Researcher: The target is an HTH hxlR-type domain-containing protein from unclassified Theionarchaea.

Target sequence: MEDKDIREFHKVLGLTATVDILKSIEQGKGQYKDFLQIAGVAIINRRIRQLIDIRIIEHHFEREHKRREWYTLTKKGKRVVKAINRLEEAFQKE

Starting nanobody: QVQLVESGGGLVQAGGSLRLSCAASGSTFDFDMMGWYRQAPGKQRELVAAILLFGTLYYADSVKGRFTLSRDNAKNTVYLQMNSLKPEDTAVYYCNVVKDNDYWGQGTQVTVSS

In silico complex, binder last:
Amino acid sequence: MEDKDIREFHKVLGLTATVDILKSIEQGKGQYKDFLQIAGVAIINRRIRQLIDIRIIEHHFEREHKRREWYTLTKKGKRVVKAINRLEEAFQKE
Amino acid sequence: QVQLVESGGGLVQAGGSLRLSCAASGSTFDFDMMGWYRQAPGKQRELVAAILLFGTLYYADSVKGRFTLSRDNAKNTVYLQMNSLKPEDTAVYYCNVVKDNDYWGQGTQVTVSS
Repeated sequence: MEDKDIREFHKVLGLTATVDILKSIEQGKGQYKDFLQIAGVAIINRRIRQLIDIRIIEHHFEREHKRREWYTLTKKGKRVVKAINRLEEAFQKE
Repeated sequence: QVQLVESGGGLVQAGGSLRLSCAASGSTFDFDMMGWYRQAPGKQRELVAAILLFGTLYYADSVKGRFTLSRDNAKNTVYLQMNSLKPEDTAVYYCNVVKDNDYWGQGTQVTVSS
């Protein structure tokens, strides 16, 4: 892993909505409409780009009967979310 | 660099229509977001309509069914067709393109009279 890649990861992790989007996807709420409950459209769109670029989430699209799209965690993304949950538990415990 | 030229604003009576244009020039056609914001006097700038990542279309609730966003890739131009205009649509409309940076047009005034 390049030093640039880990720096980008740290940057994105600290940005508005990142962790909430990831937890939403983990909970099975991976449609764009689910993310709009977290933040404004421009923020969500930028976070999606960033999370795709660091390979934590991926986009899916189907066009059979009507346009349907959703996002899932990659294998890396699942490991990252698990680590985030542990980090938050450590912070929250007295 | 991306340069944006807006046109199509003006004065119209309630119930009327206007078509805004935003022509993008400069670098590649590949963008993360392209759309329209508006700002009325004394209010915050709000997103009206946009083409998002993977072609996802967004419309603000206040304009759904009345405004239609379209794109002409050959001309690098995005259009906002505004029908059934209301006085509350009065604002300066700004074209916005997001790629590596945010690019903004200078704005075009839309005024809807009663």

Modeller: All the structures and binding outcomes here are computed predictions, not measurements.

Researcher: With residues numbered sequentially along each chain, what does the nanobody mutation F31Y do?

Modeller: It is predicted to improve binding, so this variant becomes the baseline on which mutations are made and compared. This CDR1 position has no steady contact with the target as either phenylalanine or tyrosine, so the contacts don't explain the gain.

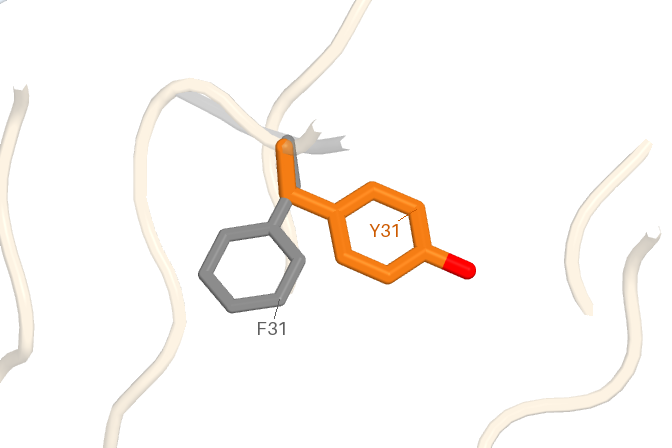
F31Y, with the old side chain gray and the new one orange; target residues, blue in these close-ups, are too distant to appear here. In every panel, a dashed line is a polar contact in that particular model; the text follows the consensus of the predictions, so the two can differ.

Researcher: What about D102Q in CDR3?

Modeller: Predicted affinity falls sharply. D102 forms a salt bridge with target R46 in the starting design, but has no steady contact in the baseline. Q102 rests against target A42 and the pose shifts. Binder M33 and Y37 replace L47 and L52 against target V41, binder T56 meets target F61, and binder D32 loses its backbone hydrogen bond to target N45. The cost may lie in that rearrangement more than in glutamine itself. The baseline stays.

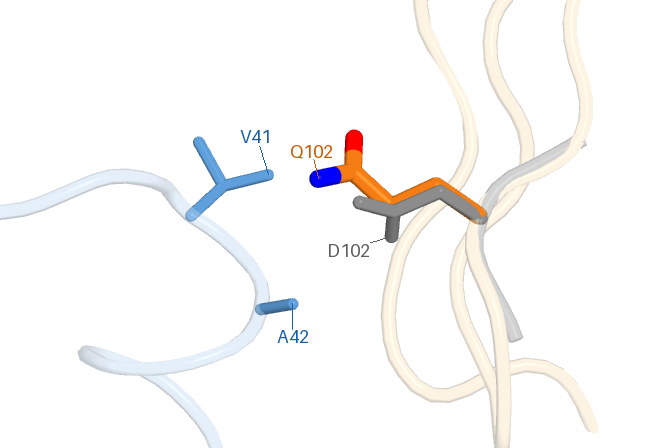
D102Q near target V41 and A42, with the old binder laid onto the new pose.

Researcher: And T56N in CDR2?

Modeller: It ranks far lower and is dropped. T56 lies against target E69 and hydrogen-bonds to it, whereas the variant has no reliable pose. Asparagine can also form hydrogen bonds, so threonine's branched shape and the placement of its hydroxyl may be what matters.

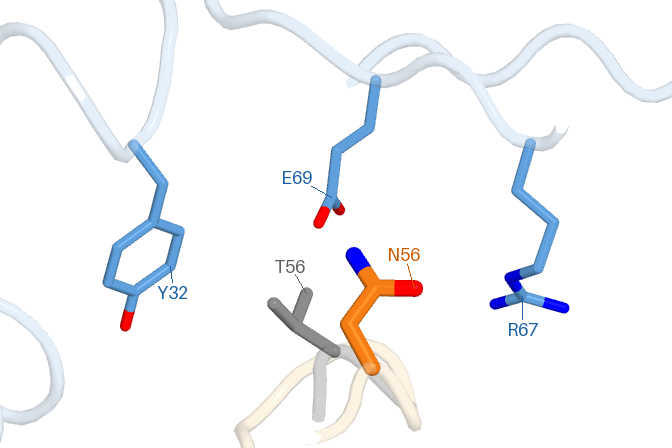
T56N overlaid on the earlier pose, with target Y32, R67 and E69.

Researcher: How do L53Y and Y58R fare together?

Modeller: The modelled interaction gets much weaker, and neither is kept. In the baseline's CDR2, L53 nestles against target N45, I48 and R49, with a backbone hydrogen bond to N45, while Y58 covers target V41. The variant cannot be placed with confidence. Extra bulk at 53 or a charge beside the valine could each be responsible.

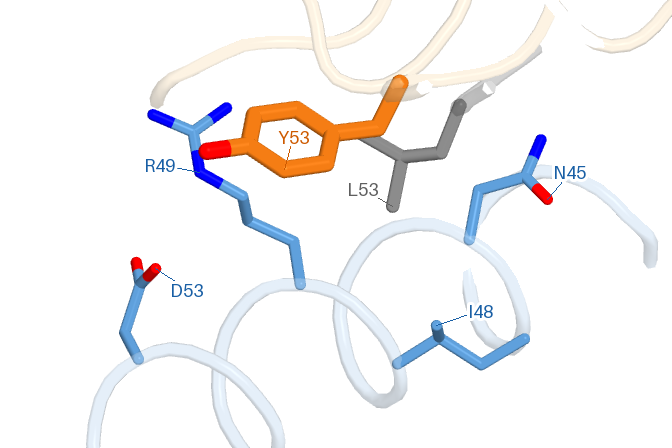
L53Y with target N45, I48, R49 and D53.

Researcher: Suppose L53D is paired with T56L.

Modeller: That variant is predicted to bind far worse, with no dependable pose, so the baseline holds. Aspartate brings a charge to where leucine meets the hydrophobic target I48, and leucine at 56 lacks a hydroxyl to offer target E69. Either is a plausible cause.

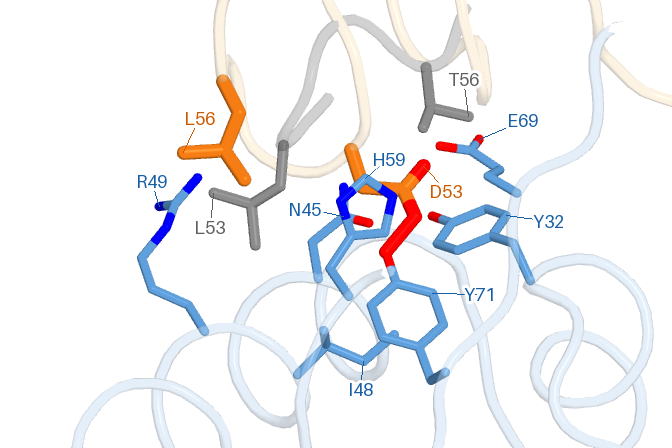
L53D and T56L among target Y32, N45, I48, R49, H59, E69 and Y71.

Researcher: What happens with L53F and Y58F?

Modeller: Predicted affinity drops steeply, and both are discarded. The pose becomes uncertain, so the contacts of binder L53 with target N45, I48 and R49, and of binder Y58 with target V41, have no clear replacements. Both new side chains are hydrophobic, which suggests that hydrophobicity alone is insufficient. The ring at 53 may fit poorly, though the lost hydroxyl at 58 can't be ruled out.

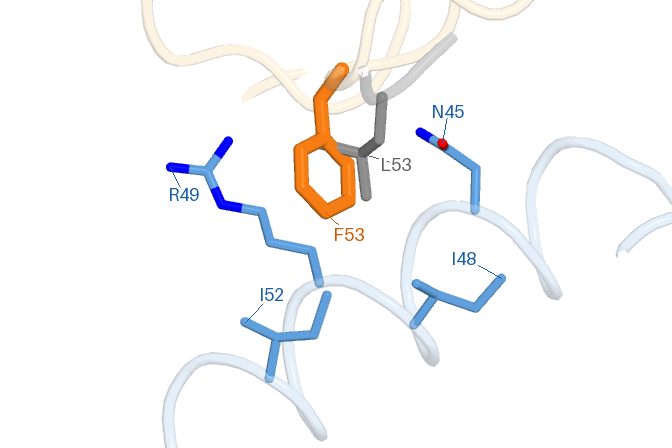
L53F beside target N45, I48, R49 and I52.

Researcher: And F54I, also in CDR2?

Modeller: It is predicted to impair binding severely, so F54 stays. The phenylalanine sits against target I52, H59 and Y71, and with isoleucine no convincing pose emerges. A broad, flat ring probably spans this partly aromatic patch in a way that a shorter, branched side chain cannot.

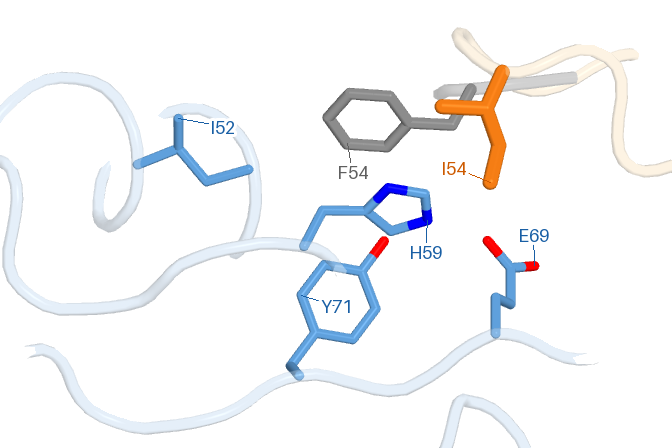
F54I overlaid on the earlier pose, with target I52, H59, E69 and Y71.

Researcher: What do L53K and F54L do?

Modeller: The pair ranks far below the baseline and is set aside, its placement unresolved. Lysine would put a positive charge near target R49 and I48, while leucine removes the ring that meets target I52, H59 and Y71. Both look unfavorable, but their effects aren't separated.

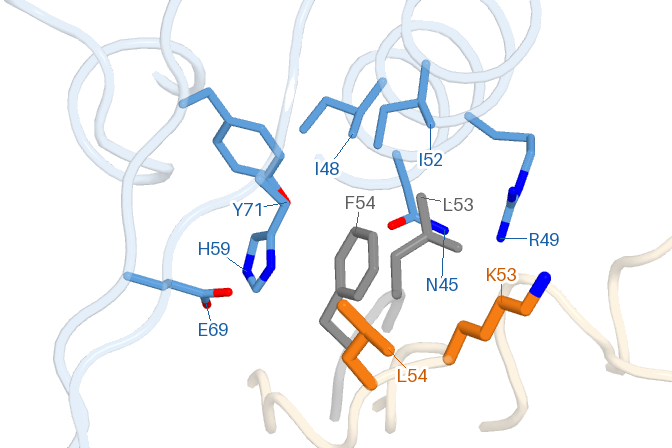
L53K and F54L overlaid on the earlier pose, with target N45, I48, R49, I52, H59, E69 and Y71.

Researcher: How about F54I combined with G55Y?

Modeller: Modelled binding is much weaker, and the baseline is unchanged. G55 only grazes target R67, and the variant has no trustworthy pose. Since F54I is already very costly alone, all this shows is that a neighboring tyrosine doesn't make up for the missing ring.

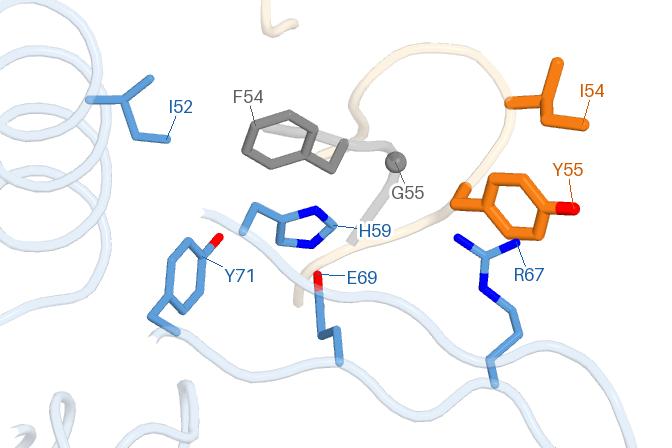
F54I and G55Y overlaid on the earlier pose, with target I52, H59, R67, E69 and Y71.

Researcher: What about D30G in CDR1 with V98E in CDR3?

Modeller: This variant is predicted to bind much worse and isn't carried forward. Neither original residue touches the target steadily, and the new complex is too uncertain to read. The contacts don't explain the loss or tell us which mutation causes it.

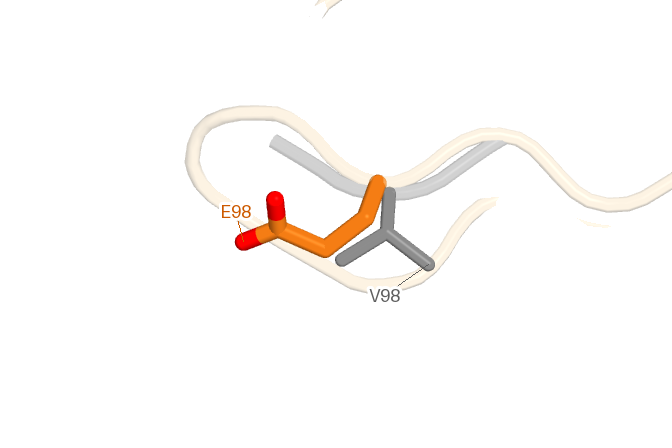
V98E overlaid on the earlier pose, with no target residue near enough to draw.

Researcher: And D32N with L52I?

Modeller: Predicted affinity falls a long way, so both original residues stay. D32, in CDR1, has a salt bridge to target R49 and a backbone hydrogen bond to target N45. L52, in CDR2, fits against target Y32, V41 and N45. The variant has no well-defined pose, perhaps because asparagine removes the charge, because isoleucine branches closer to the backbone, or both.

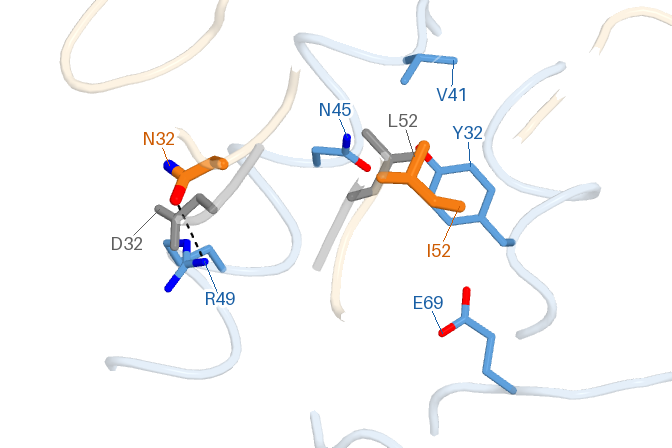
D32N and L52I with target Y32, V41, N45, R49 and E69.

Researcher: What does Y58L do by itself?

Modeller: It ranks far lower and is dropped. Y58 leans on target V41, while the leucine variant can't be reliably positioned. Leucine would ordinarily suit a valine neighbor, so shape or some polarity may count here beyond simple hydrophobic contact.

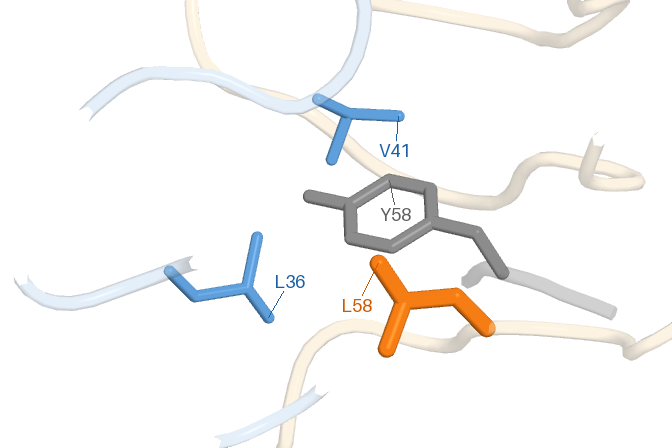
Y58L near target L36 and V41.

Researcher: How does G55D fare with V98E?

Modeller: The modelled interaction gets stronger, and both join F31Y in the baseline. Where valine had no steady contact, E98 lies against target R46 and forms a salt bridge with it. D55 just brushes target R67, as glycine did, and binder M33 gains contact with target A42. The salt bridge is the likeliest explanation, but neither mutation is isolated. V98E also appears in the much lower-ranked pair with D30G, so its partner mutation matters.

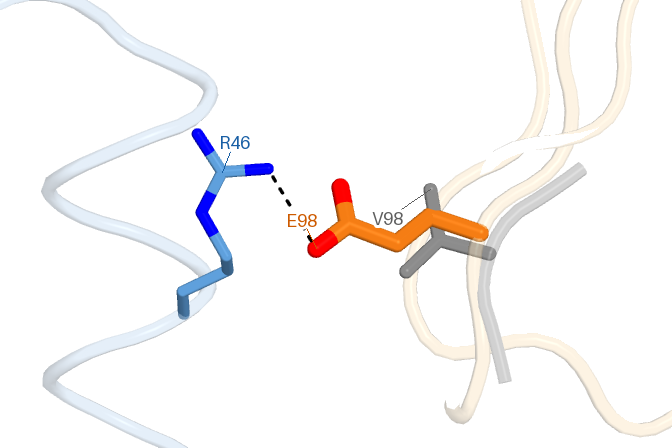
V98E with target R46.

Researcher: From there, what about F54L and E98W?

Modeller: They are predicted to impair binding greatly, leaving no credible pose, and neither is adopted. F54 contacts target I52, H59 and Y71 and has a backbone hydrogen bond to target R67. Leucine gives up the ring, and tryptophan can't replace the charge pairing of E98 with target R46. Both losses could contribute.

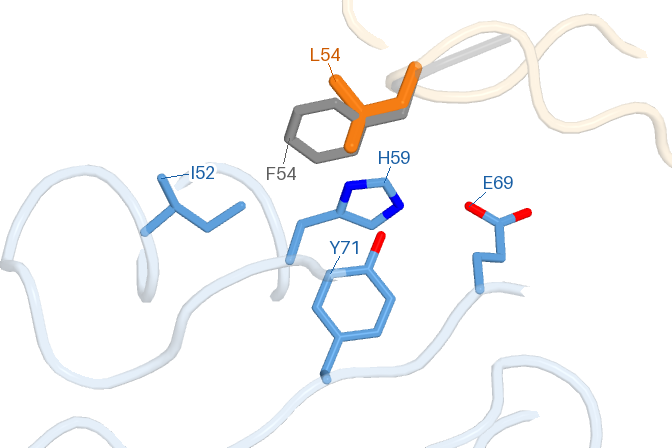
F54L overlaid on the earlier pose, with target I52, H59, E69 and Y71.

Researcher: And D32F alone?

Modeller: Predicted affinity is far lower, so D32 remains. Phenylalanine keeps the backbone hydrogen bond to target N45 and rests against target R49, but the salt bridge to that arginine is gone. This suggests that nonpolar contact is a poor substitute for a negative charge here.

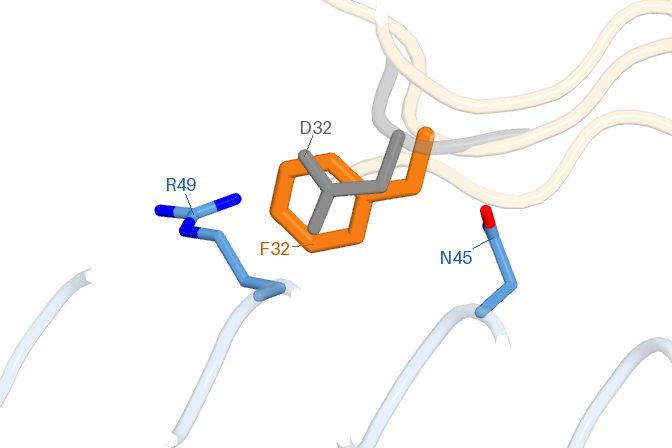
D32F beside target N45 and R49.

Researcher: What happens with M33F, next to it in CDR1?

Modeller: The variant is predicted to bind far worse, and the baseline keeps methionine. M33 touches target A42, whereas F33 touches target V41 instead. A flexible chain may settle against the small alanine more easily than a rigid ring can.

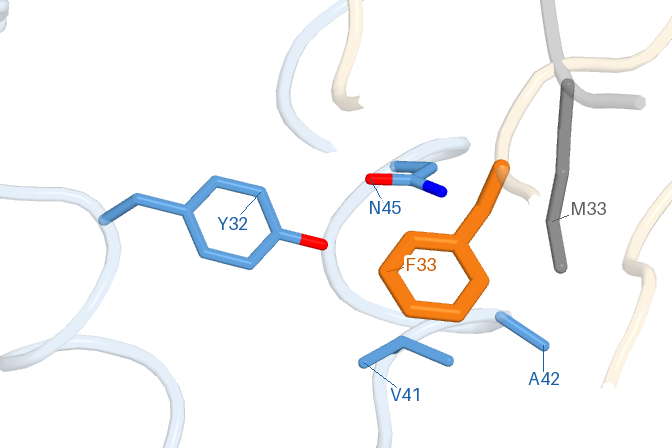
M33F with target Y32, V41, A42 and N45.

Researcher: What about Y58T with D102Q?

Modeller: Predicted binding is about the same, so the baseline stays. T58 preserves tyrosine's contact with target V41, so a ring isn't essential in this setting. Q102 just reaches target R46, where D102 had no steady contact. The large penalty seen earlier with D102Q doesn't appear in this combination.

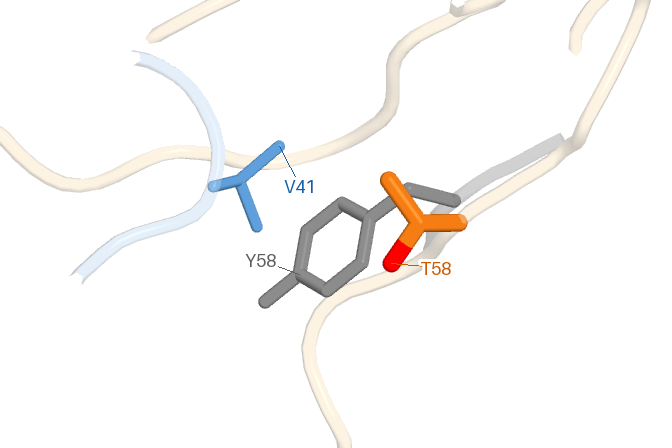
Y58T next to target V41.

Researcher: And Y58H with D102Q?

Modeller: Predicted affinity rises, and both mutations enter the baseline. H58 sits against target V41 as tyrosine did, and Q102 again only skims target R46. This variant differs from the previous one only at 58, so histidine is favored over threonine alongside Q102. Its compact, polar ring may fit better, though the contacts don't distinguish them.

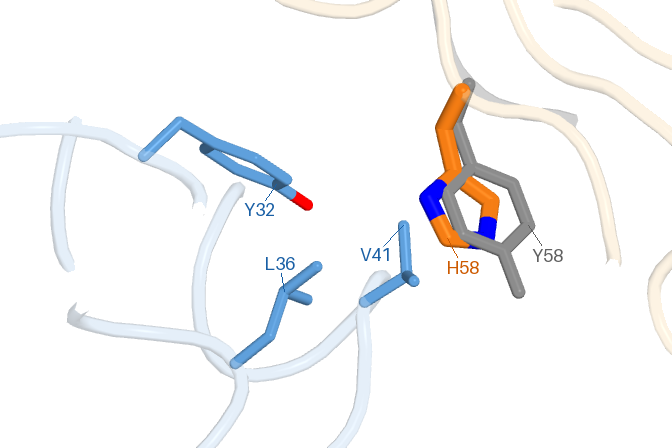
Y58H with target Y32, L36 and V41.

Researcher: What does L52K do?

Modeller: The modelled interaction gets far weaker, so leucine stays. L52 contacts target Y32, V41 and N45, and lysine keeps only Y32 while adding a salt bridge to target E69. The pose shifts, bringing binder H58 against target Y32 and binder E98 against target A42. Meanwhile binder L53 loses its packing and backbone hydrogen bond with target N45, and binder T56 leaves target Y32. The new salt bridge apparently can't repay that disruption.

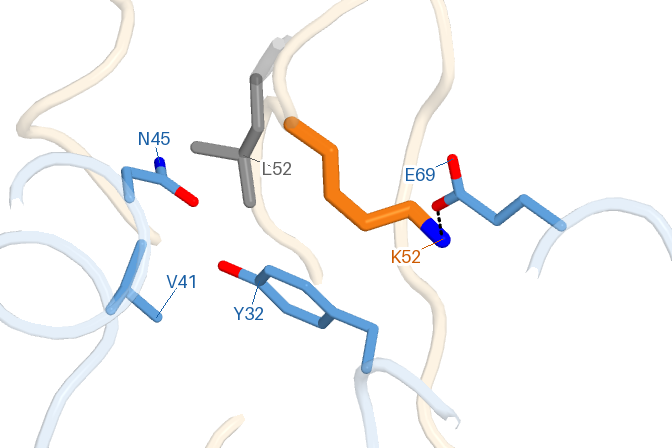
L52K with target Y32, V41, N45 and E69.

Researcher: Which design ranks highest overall?

Modeller: The one carrying F31Y, G55D, Y58H, V98E and D102Q. It is predicted to bind far better than the starting nanobody, and its interface is modelled with confidence.

Its sequence is: QVQLVESGGGLVQAGGSLRLSCAASGSTFDYDMMGWYRQAPGKQRELVAAILLFDTLHYADSVKGRFTLSRDNAKNTVYLQMNSLKPEDTAVYYCNVEKDNQYWGQGTQVTVSS

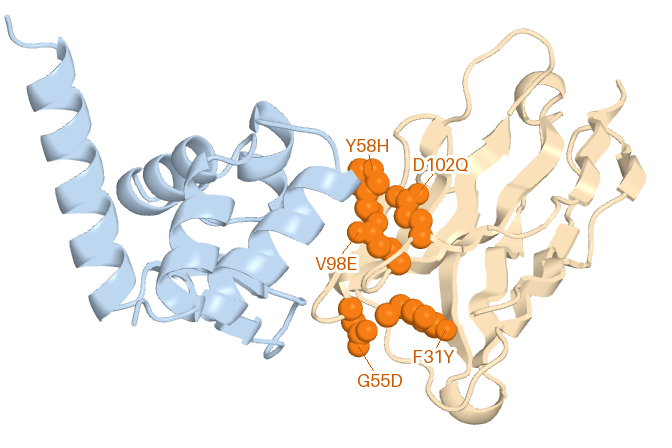
The whole final complex, with the target pale blue, the binder pale orange and the side chains that differ from the start as orange spheres.

Researcher: What does this target want from a binder?

Modeller: The predictions favor a closely fitted, largely hydrophobic CDR2. That means leucine at 52 against target Y32, V41 and N45, leucine at 53 against target N45, I48 and R49, and phenylalanine at 54 over target I52, H59 and Y71. Threonine at 56 supplies a hydrogen bond to target E69. Backbone hydrogen bonds tie binder D32 and L53 to target N45, and binder F54 to target R67.

Around that core, they favor acidic side chains facing the target's arginines, with binder D32 paired to R49 and binder E98 to R46. Flexible M33 suits target A42, while framework L47 and histidine at 58 cover target V41. Binder Y31, D55 and Q102 belong to the best design but make little or no direct contact. Binder K99 lies near the like-charged target R49, a possible liability that no variant tests.

The predictions argue against removing the ring at 54 or the charge at 32, putting phenylalanine at 33, and replacing T56. Every variant altered at 52 or 53 also ranks far lower, although most carry a second mutation. An added salt bridge looks useful when the existing contacts survive, and a poor trade when it pulls CDR2 away from target N45.